# Mutating a minibinder against a phosphoesterase

Target phosphoesterase: MTRVGLISDTHGLLRPQAVSALRGCDFIVHGGDIGNAGILDALREMAPLTVVRGNNDREAWADGIAETELVAFGGVRLYAIHDLSQLDIDPQRAGVRVVVSGHSHKPKIEERGGVLYINPGSAGPRRFSLPIAVAELLIDGDAVGARIVELPV

Starting binder: GKVDEALFAKLLAGAAAKLEGEEREAFEAVAIYMQAFAKEALRSKNEKKLMKRYERWIYERLGKRFSKKLLKKMIKIAKKLYKKAKQ

Folding the sequences together gives this model.
């Protein structure tokens, strides 16, 4: 069973509670709006990292970060894009089982047409009354499940 | 040189296809980590240190499923393919 940690919208803050929640994950995906390079360095020390660029990641350290990423965990293909409204592929036709996004800061898990759409919410500074969260994706063969992990902050 | 990620992915897939049973399962699992390593290596200033970190993760994460001896064998194969994918 493969555990994939999903984190997004850190906006320059990597909370100790997020680090604790991601500990032991086999892989990490960051959905964008990272905020600084130090967060990437910290996450890369924890597990292999897939990261996409958010609309606020404009400084030089972000130049090499793609707007979209496609990664496979065994037979399960995951597509990451910061702003889901900009999705211009058909995940079903592309063989994608999981779409990870951020941007809205609203945690959400929704399955449509055999594709699991996950927004882990924001792990960064609190916005309005939105929860501070990450998510966990569990892969066992071709079985895929997810949960939102609200952080105790 | 720098690794050709597409060539490396092709070489890993080819090697996996020649394995069967537990060896194939172990190699496919190792290959996921090695492909991630290759991508990060393109931006790394100390590839040797990075490789040691990925090897540690492989043993820690896959060691409950596969013996250390089998993992060591699969890592050795993946490392040879990595060198072949570099210019």
């Amino acid at each position: 069973m493969t555990r994939v940690g999903l984190i997004s919208d850190t906006h320059g803050l990597l909370r100790p509670q997020a680090v604790s929640a991601l500990r032991g994950c086999d892989f990490i995906v960051h959905g964008g709006d990272i905020g600084n390079a130090g967060i990437l360095d910290a996450l890369r020390e924890m597990a292999p990292l897939t990261v996409v660029r958010g609309n606020n990641d404009r400084e030089a350290w972000a130049d090499g970060i793609a707007e979209t990423e496609l990664v496979a965990f065994g037979g399960v293909r995951l597509y990451a894009i910061h702003d889901l409204s900009q999705l211009d592929i058909d995940p079903q036709r592309a063989g994608v089982r999981v779409v990870v996004s951020g941007h809205s800061h609203k945690p959400k898990i929704e399955e449509r047409g055999g594709v699991l759409y996950i927004n882990p919410g924001s792990a960064g500074p609190r916005r309005f009354s939105l929860p501070i969260a990450v998510a966990e994706l569990l892969i066992d063969g071709d079985a895929v499940g997810a949960r939102i992990v609200e952080l105790p902050v | 040189g720098k690794v050709d990620e597409a060539l490396f992915a092709k070489l890993l897939a080819g090697a996996a296809a020649k394995l069967e049973g537990e060896e194939r399962e172990a190699f496919e699992a190792v290959a996921i980590y090695m492909q991630a390593f290759a991508k990060e290596a393109l931006r790394s200033k100390n590839e040797k240190k990075l490789m040691k970190r990925y090897e540690r993760w492989i043993y820690e994460r896959l060691g409950k499923r596969f013996s250390k001896k089998l993992l060591k064998k699969m890592i050795k194969i993946a490392k040879k393919l990595y060198k072949k994918a570099k210019q």

All structures and effects on binding described here are computed predictions, not measurements.

## 1. Y33→F, R43→K, R53→F

Binder Y33 hydrogen-bonds to target D26 and rests against F27 and P48. Binder R43 lies near the like-charged target R44, and binder R53 forms a salt bridge with target E45. Predicted effect on affinity: detrimental. The starting design remains the running best.

F33 trades the hydrogen bond for packing, K43 pairs with target E69, and F53 only grazes E45. Binder A36 and W57 also lose some packing, so the helices may sit less snugly.

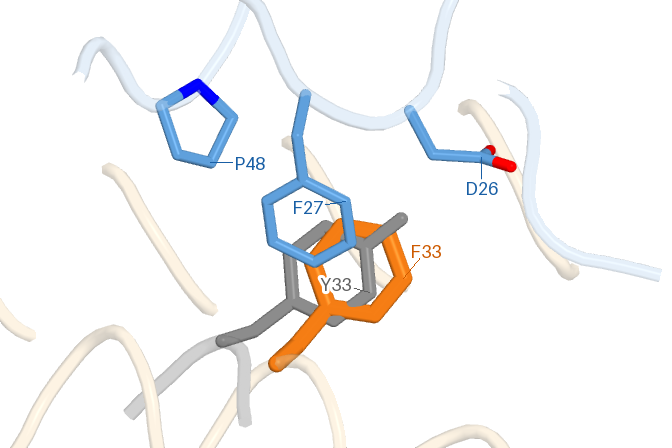
Y33→F beside target D26, F27 and P48, with the old side chain gray, the new one orange and target residues blue. Dashes in these pictures mark polar contacts in a single prediction; only those that persist from model to model count as bonds in the text.

## 2. R43→D, R61→F

Binder R43 sits near target R44, while binder R61, on helix 3, hydrogen-bonds to the backbone of target C25 and M46. This pair of mutations is predicted to hurt binding badly and is dropped.

The design has no reliable placement on the target. Phenylalanine's side chain cannot donate hydrogen bonds, which may outweigh any relief of repulsion at position 43.

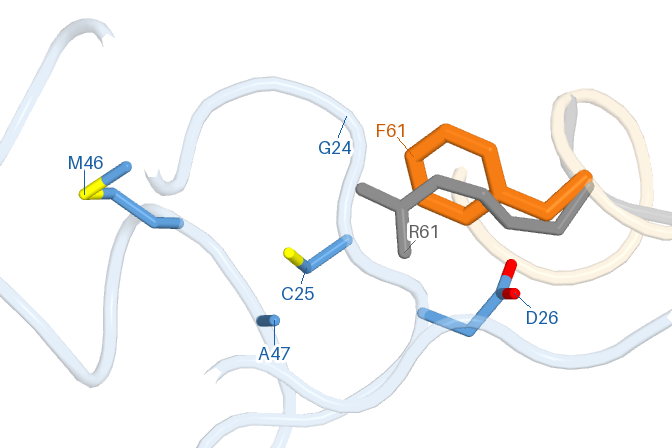
R61→F, overlaid on the earlier pose, with target C25, D26, M46 and A47.

## 3. Y33→F, R53→K

Binder Y33, on helix 2, contacts target D26, F27 and P48, and binder R53, on helix 3, pairs with target E45. Looking at these mutations, the predicted binding verdict is favorable. This design becomes the running best.

F33 keeps the ring contacts with F27 and P48, suggesting that the hydroxyl is dispensable. K53 retains the salt bridge and adds a hydrogen bond to the backbone of target R44, whose side chain now pairs with binder E40. Either mutation could account for the gain.

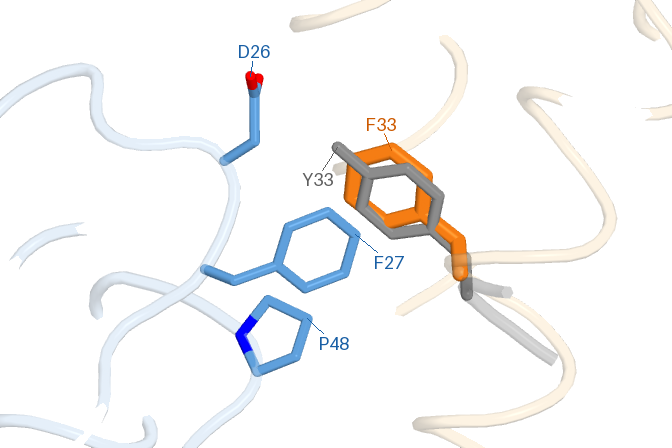
Y33→F with target D26, F27 and P48.

## 4. Q35→M, K53→L, R61→K

Binder Q35 has no stable target contact, K53 engages target R44 and E45, and R61 bonds to the target backbone at C25 and M46 while touching D26. With all three mutated, the result is a tighter predicted binder than the running best, and it takes over.

Neither M35 nor L53 makes a lasting contact. K61 keeps the backbone hydrogen bonds and lies against target C25, D26 and A47, while binder R43 pairs with target E69 in place of binder K39. The slimmer lysine may fit this backbone site better than arginine, though its contribution is not isolated.

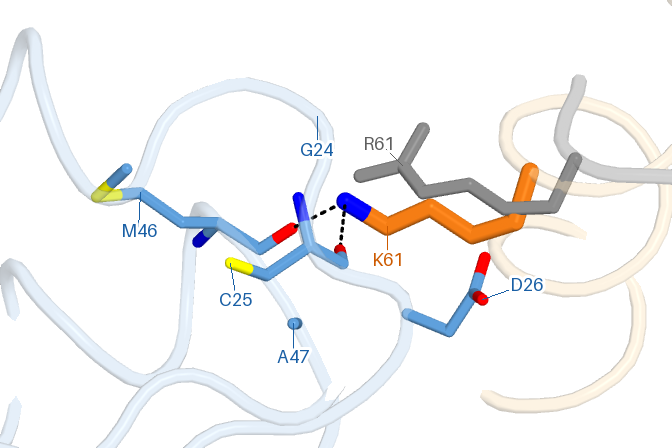
R61→K with target C25, D26, M46 and A47.

## 5. E40→D, R43→Q

On helix 2, binder E40 and R43 form salt bridges with target R44 and E69, respectively. E40→D with R43→Q is expected to lower affinity sharply, so the running best stands.

No dependable bound arrangement emerges. Aspartate has a shorter reach and glutamine has no charge, so both pairings plausibly suffer.

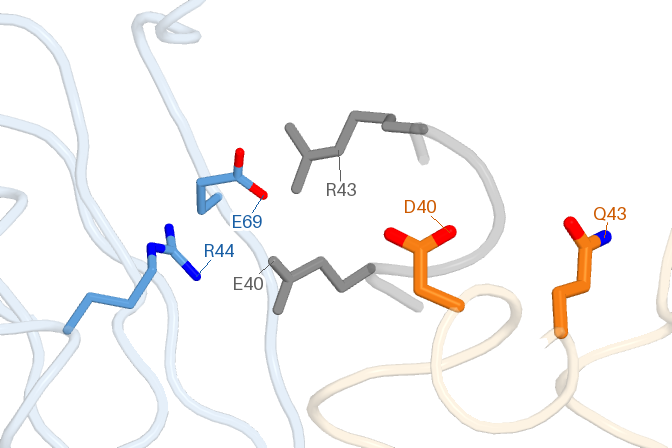
E40→D and R43→Q, overlaid on the earlier pose, with target R44 and E69.

## 6. F33→Y, R43→D, W57→V

Binder F33 covers target D26, F27 and P48, R43 pairs with target E69, and W57 lies across target R44, A47 and P48. Predicted effect on affinity: strongly detrimental. None of the mutations is kept.

Where this design would sit is uncertain. Valine offers far less surface than tryptophan, and aspartate could repel E69. The restored tyrosine seems a less likely cause, since the starting design docks with it.

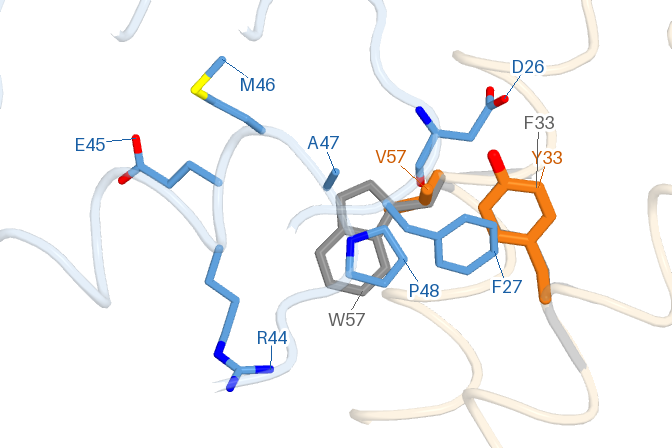
W57→V and F33→Y, overlaid on the earlier pose, with target D26, F27 and R44 through P48.

## 7. I32→F, R43→K

Binder I32, on helix 2, nestles against target F27, F73 and G74, and binder R43 pairs with target E69. Together, the mutations are predicted to hurt binding severely, and both are discarded.

The modelled placement is unreliable. Lysine preserves the charge, so one suspect is the rigid phenyl ring, which may crowd the target's aromatic patch.

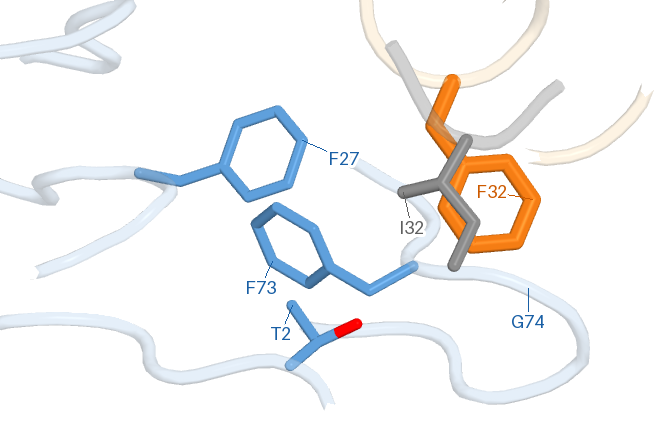
I32→F with target T2, F27, F73 and G74.

## 8. K39→I, R43→A

Binder K39 hydrogen-bonds to the backbone of target L70 and touches V71. One helical turn along, R43 pairs with target E69. Looking at K39→I with R43→A, the computed verdict is very unfavorable, and the running best is unchanged.

No trustworthy complex is predicted. Removing both positive charges probably leaves this side of helix 2 with nothing to offer E69 or the neighboring backbone.

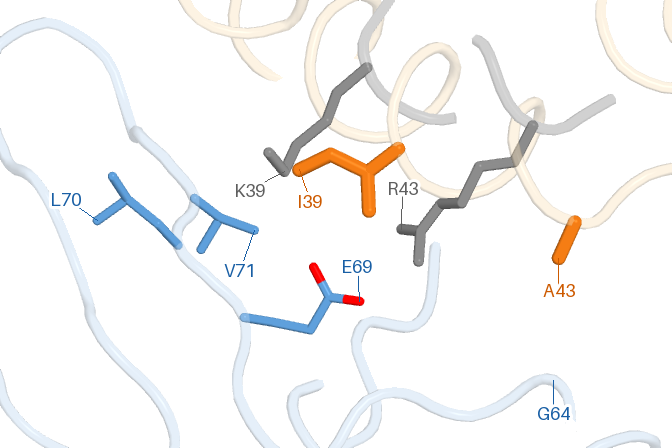
K39→I and R43→A with target E69, L70 and V71.

## 9. W57→F, K61→F

On helix 3, binder W57 spans target R44, A47 and P48, and binder K61 bonds to the backbone of target C25 and M46. With phenylalanine at both positions, the result is a much looser predicted binder than the running best and is set aside.

The design finds no clear docking position. A smaller ring at 57 and the loss of a hydrogen-bond donor at 61 could each loosen the helix.

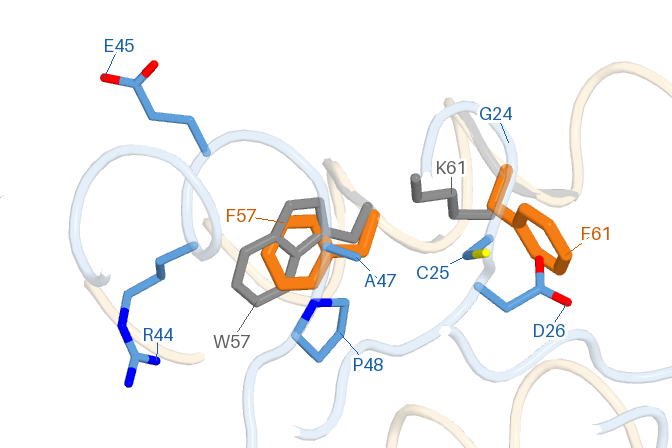
K61→F and W57→F, overlaid on the earlier pose, with target C25, D26, R44, A47 and P48.

## 10. I32→M, F33→L, E40→R

Binder I32 and F33 both contact the patch around target F27, and binder E40 pairs with target R44. These mutations are expected to lower affinity greatly and are not carried forward.

The new contacts cannot be assigned with confidence. Arginine at 40 would face another positive charge, and leucine lacks the flat ring at 33. Either could mask the effect of methionine.

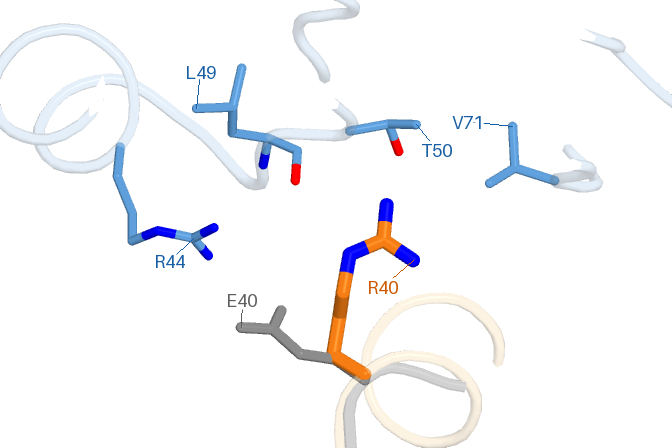
E40→R, overlaid on the earlier pose, with target R44, L49, T50 and V71.

## 11. E40→N, R43→M

Binder E40 and R43 supply the countercharges to target R44 and E69. Predicted effect on affinity of neutralizing both: highly detrimental. The running best stays.

As in design 5, no convincing bound position appears. Neither replacement can form a salt bridge, which suggests that this version of the binder relies on at least one of those charges.

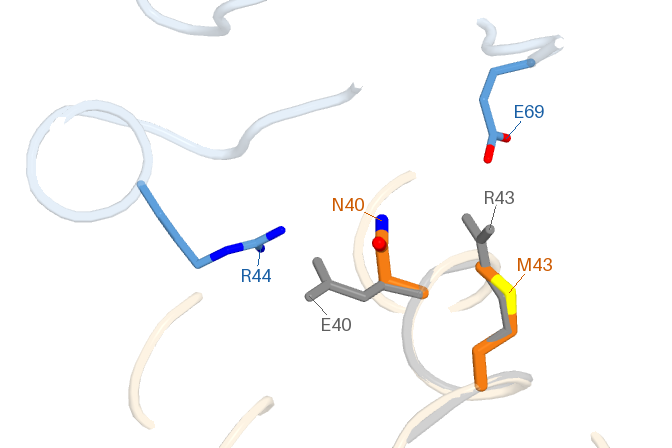
E40→N and R43→M, overlaid on the earlier pose, with target R44 and E69.

## 12. M35→Q, N46→D, K61→R

Binder M35, on helix 2, and N46, in a loop, make no consistent target contact. Binder K61 bonds to the backbone of target C25 and M46 and packs against C25, D26 and A47. The combination is predicted to hurt binding greatly and is dropped.

Binder Q35 and D46 still lack stable contacts, while R61 keeps the hydrogen bonds but loses the packing. That fits a preference for lysine, though the contacts alone hardly explain so large a fall.

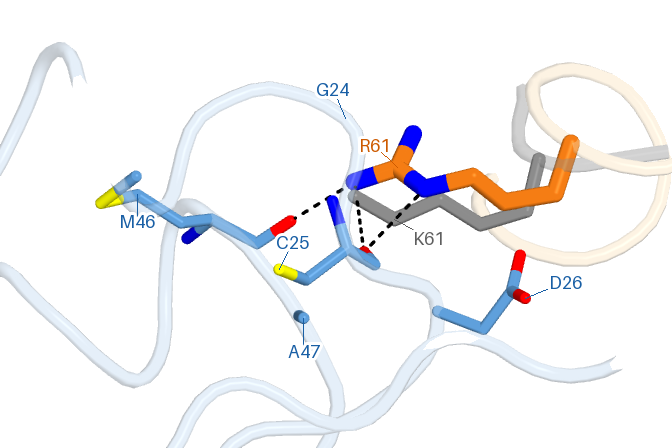
K61→R with target C25, D26, M46 and A47.

## 13. I32→M, L53→R

Binder I32 touches target F27, F73 and G74, whereas binder L53 has no regular partner. Looking at these mutations, the predicted verdict is favorable, making this design the running best.

M32 keeps those contacts and also reaches target T2. R53 restores the salt bridge to target E45, and binder W57 gains contact with target M46, although binder E40 and R43 lose their salt bridges. Methionine's flexible reach and the recovered charge pair are both plausible contributors.

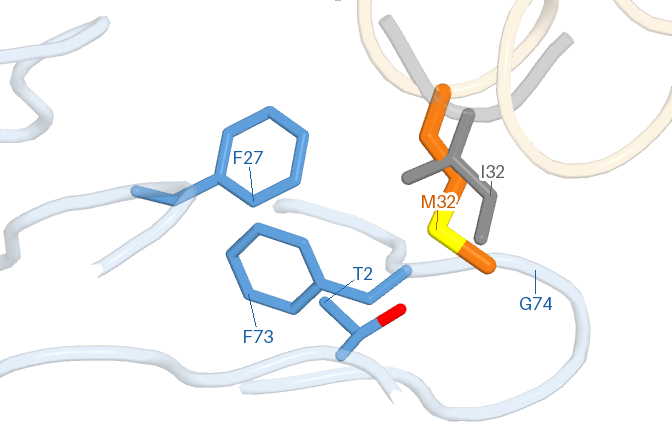
I32→M with target T2, F27, F73 and G74.

## 14. F33→W, W57→I, R65→V

Binder F33 sits against target D26, F27 and P48, W57 covers target R44 through P48, and R65 just brushes target M1. With all three replaced, the result is a far looser predicted binder than the running best and is not kept.

Its placement is unresolved. Tryptophan may be too bulky at 33, and isoleucine too small to cover the stretch beneath 57.

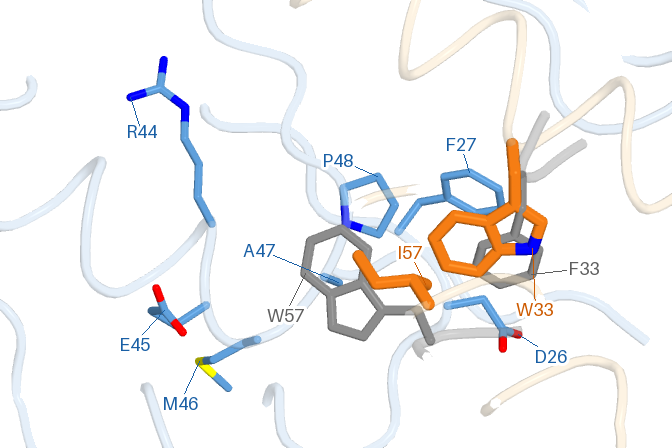
F33→W and W57→I with target D26, F27 and R44 through P48.

## 15. K39→Q, K61→L

In the running best, binder K39 pairs with target E69, and binder K61 bonds to the backbone of target C25 and M46. Replacing these lysines is expected to lower affinity substantially, so both stay.

Q39 only skims target L70 and V71, and binder R43 takes over E69. L61 still packs against target D26 and A47 but makes no hydrogen bonds, suggesting that packing alone is insufficient there. Binder R53 also comes close to the like-charged target R44.

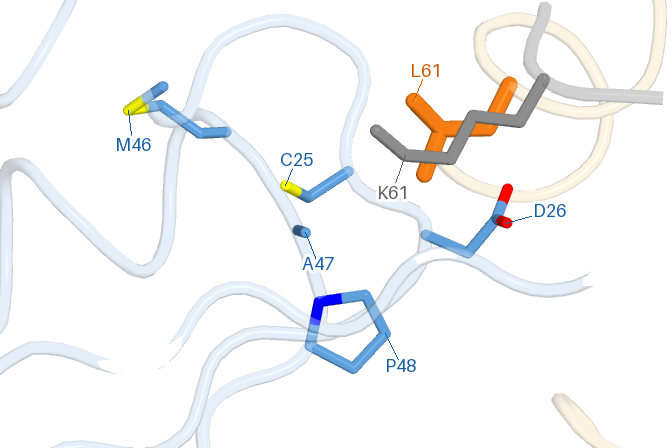
K61→L with target C25, D26, M46 and A47.

## 16. R53→P, K61→T

Binder R53 pairs with target E45, and binder K61 reaches the target backbone at C25 and M46. Predicted effect on affinity: severely detrimental. Both mutations are discarded.

The prediction settles on no clear complex. Proline probably distorts helix 3, and threonine is likely too short to replace lysine's hydrogen bonds.

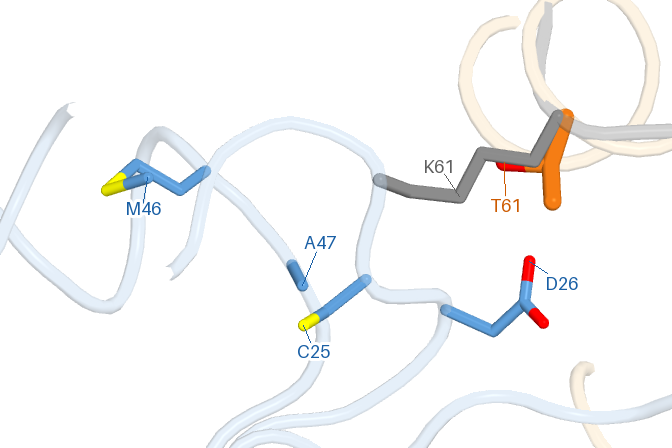
K61→T, overlaid on the earlier pose, with target C25, D26, M46 and A47.

## 17. F33→E, R53→T

Binder F33 rests on target D26, F27 and P48, while binder R53 pairs with target E45. These mutations are predicted to hurt binding badly, leaving the running best in place.

No reliable binding geometry results. Glutamate would put a negative charge against nonpolar side chains and beside the acidic D26. That seems the likelier cause, since design 4 manages without a salt bridge at 53.

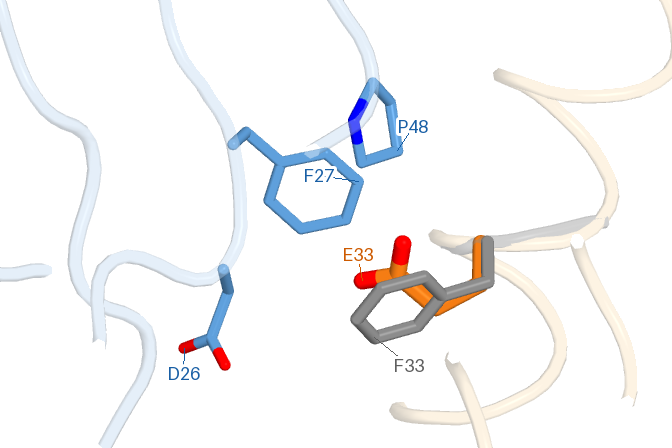
F33→E, overlaid on the earlier pose, with target D26, F27 and P48.

## 18. M32→Q, K61→R

Binder M32 contacts target T2, F27, F73 and G74, and binder K61 bonds to the backbone of target C25 and M46 while touching D26 and A47. Looking at this pair, the computed verdict is strongly unfavorable, and neither mutation is kept.

Q32 touches only F27 and F73. R61 keeps the backbone bonds and gains a salt bridge to D26 and contact with target G24, but leaves A47. A polar amide on the aromatic patch may be costly, as may arginine's different fit.

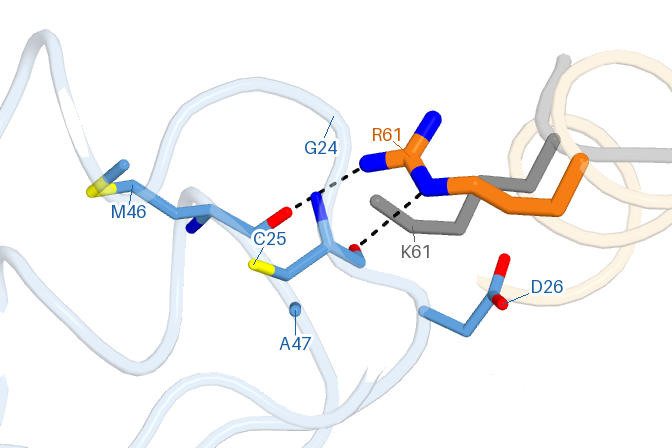
K61→R with target G24, C25, D26, M46 and A47.

## What the predictions favor

The overall best is design 13, with a confidently modelled interface and much better predicted binding than the start. It carries I32→M, Y33→F, Q35→M and R61→K, with position 53 back at arginine.

Final binder: GKVDEALFAKLLAGAAAKLEGEEREAFEAVAMFMMAFAKEALRSKNEKKLMKRYERWIYEKLGKRFSKKLLKKMIKIAKKLYKKAKQ

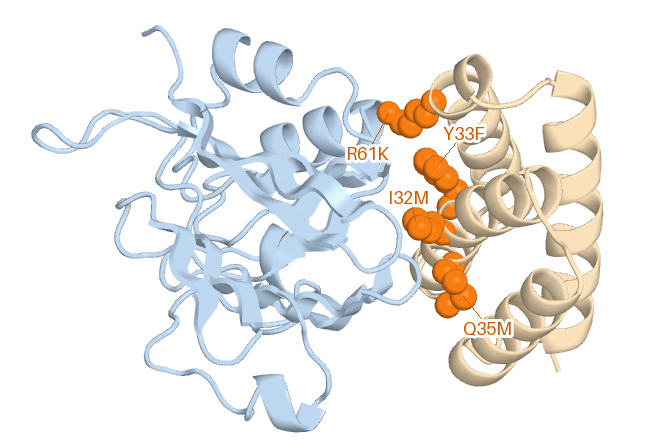
The final complex, with the target pale blue, the binder pale orange and side chains that differ from the start as orange spheres.

Every design changes several residues, so preferences at single positions are inferences. On binder helix 2, the predictions favor a flexible nonpolar methionine at 32 against target F27 and F73, and phenylalanine at 33 against target F27 and P48. Binder A36 and Y54 complete the packing around P48. On helix 3, they favor tryptophan's broad ring at 57 over target R44 through P48, and lysine at 61 to donate hydrogen bonds to the target backbone at C25 and M46.

Around this core, binder K39 and R53 complement target E69 and E45, although the charge at 53 appears optional. Binder E40 and R43 make no lasting contact in the final complex, yet every design that alters either is predicted to bind less well.

The predictions disfavor designs with polar side chains replacing the nonpolar ones at 32 or 33, bulkier rings at those positions, a smaller residue at 57, an uncharged residue at 39 or 61, or proline within helix 3.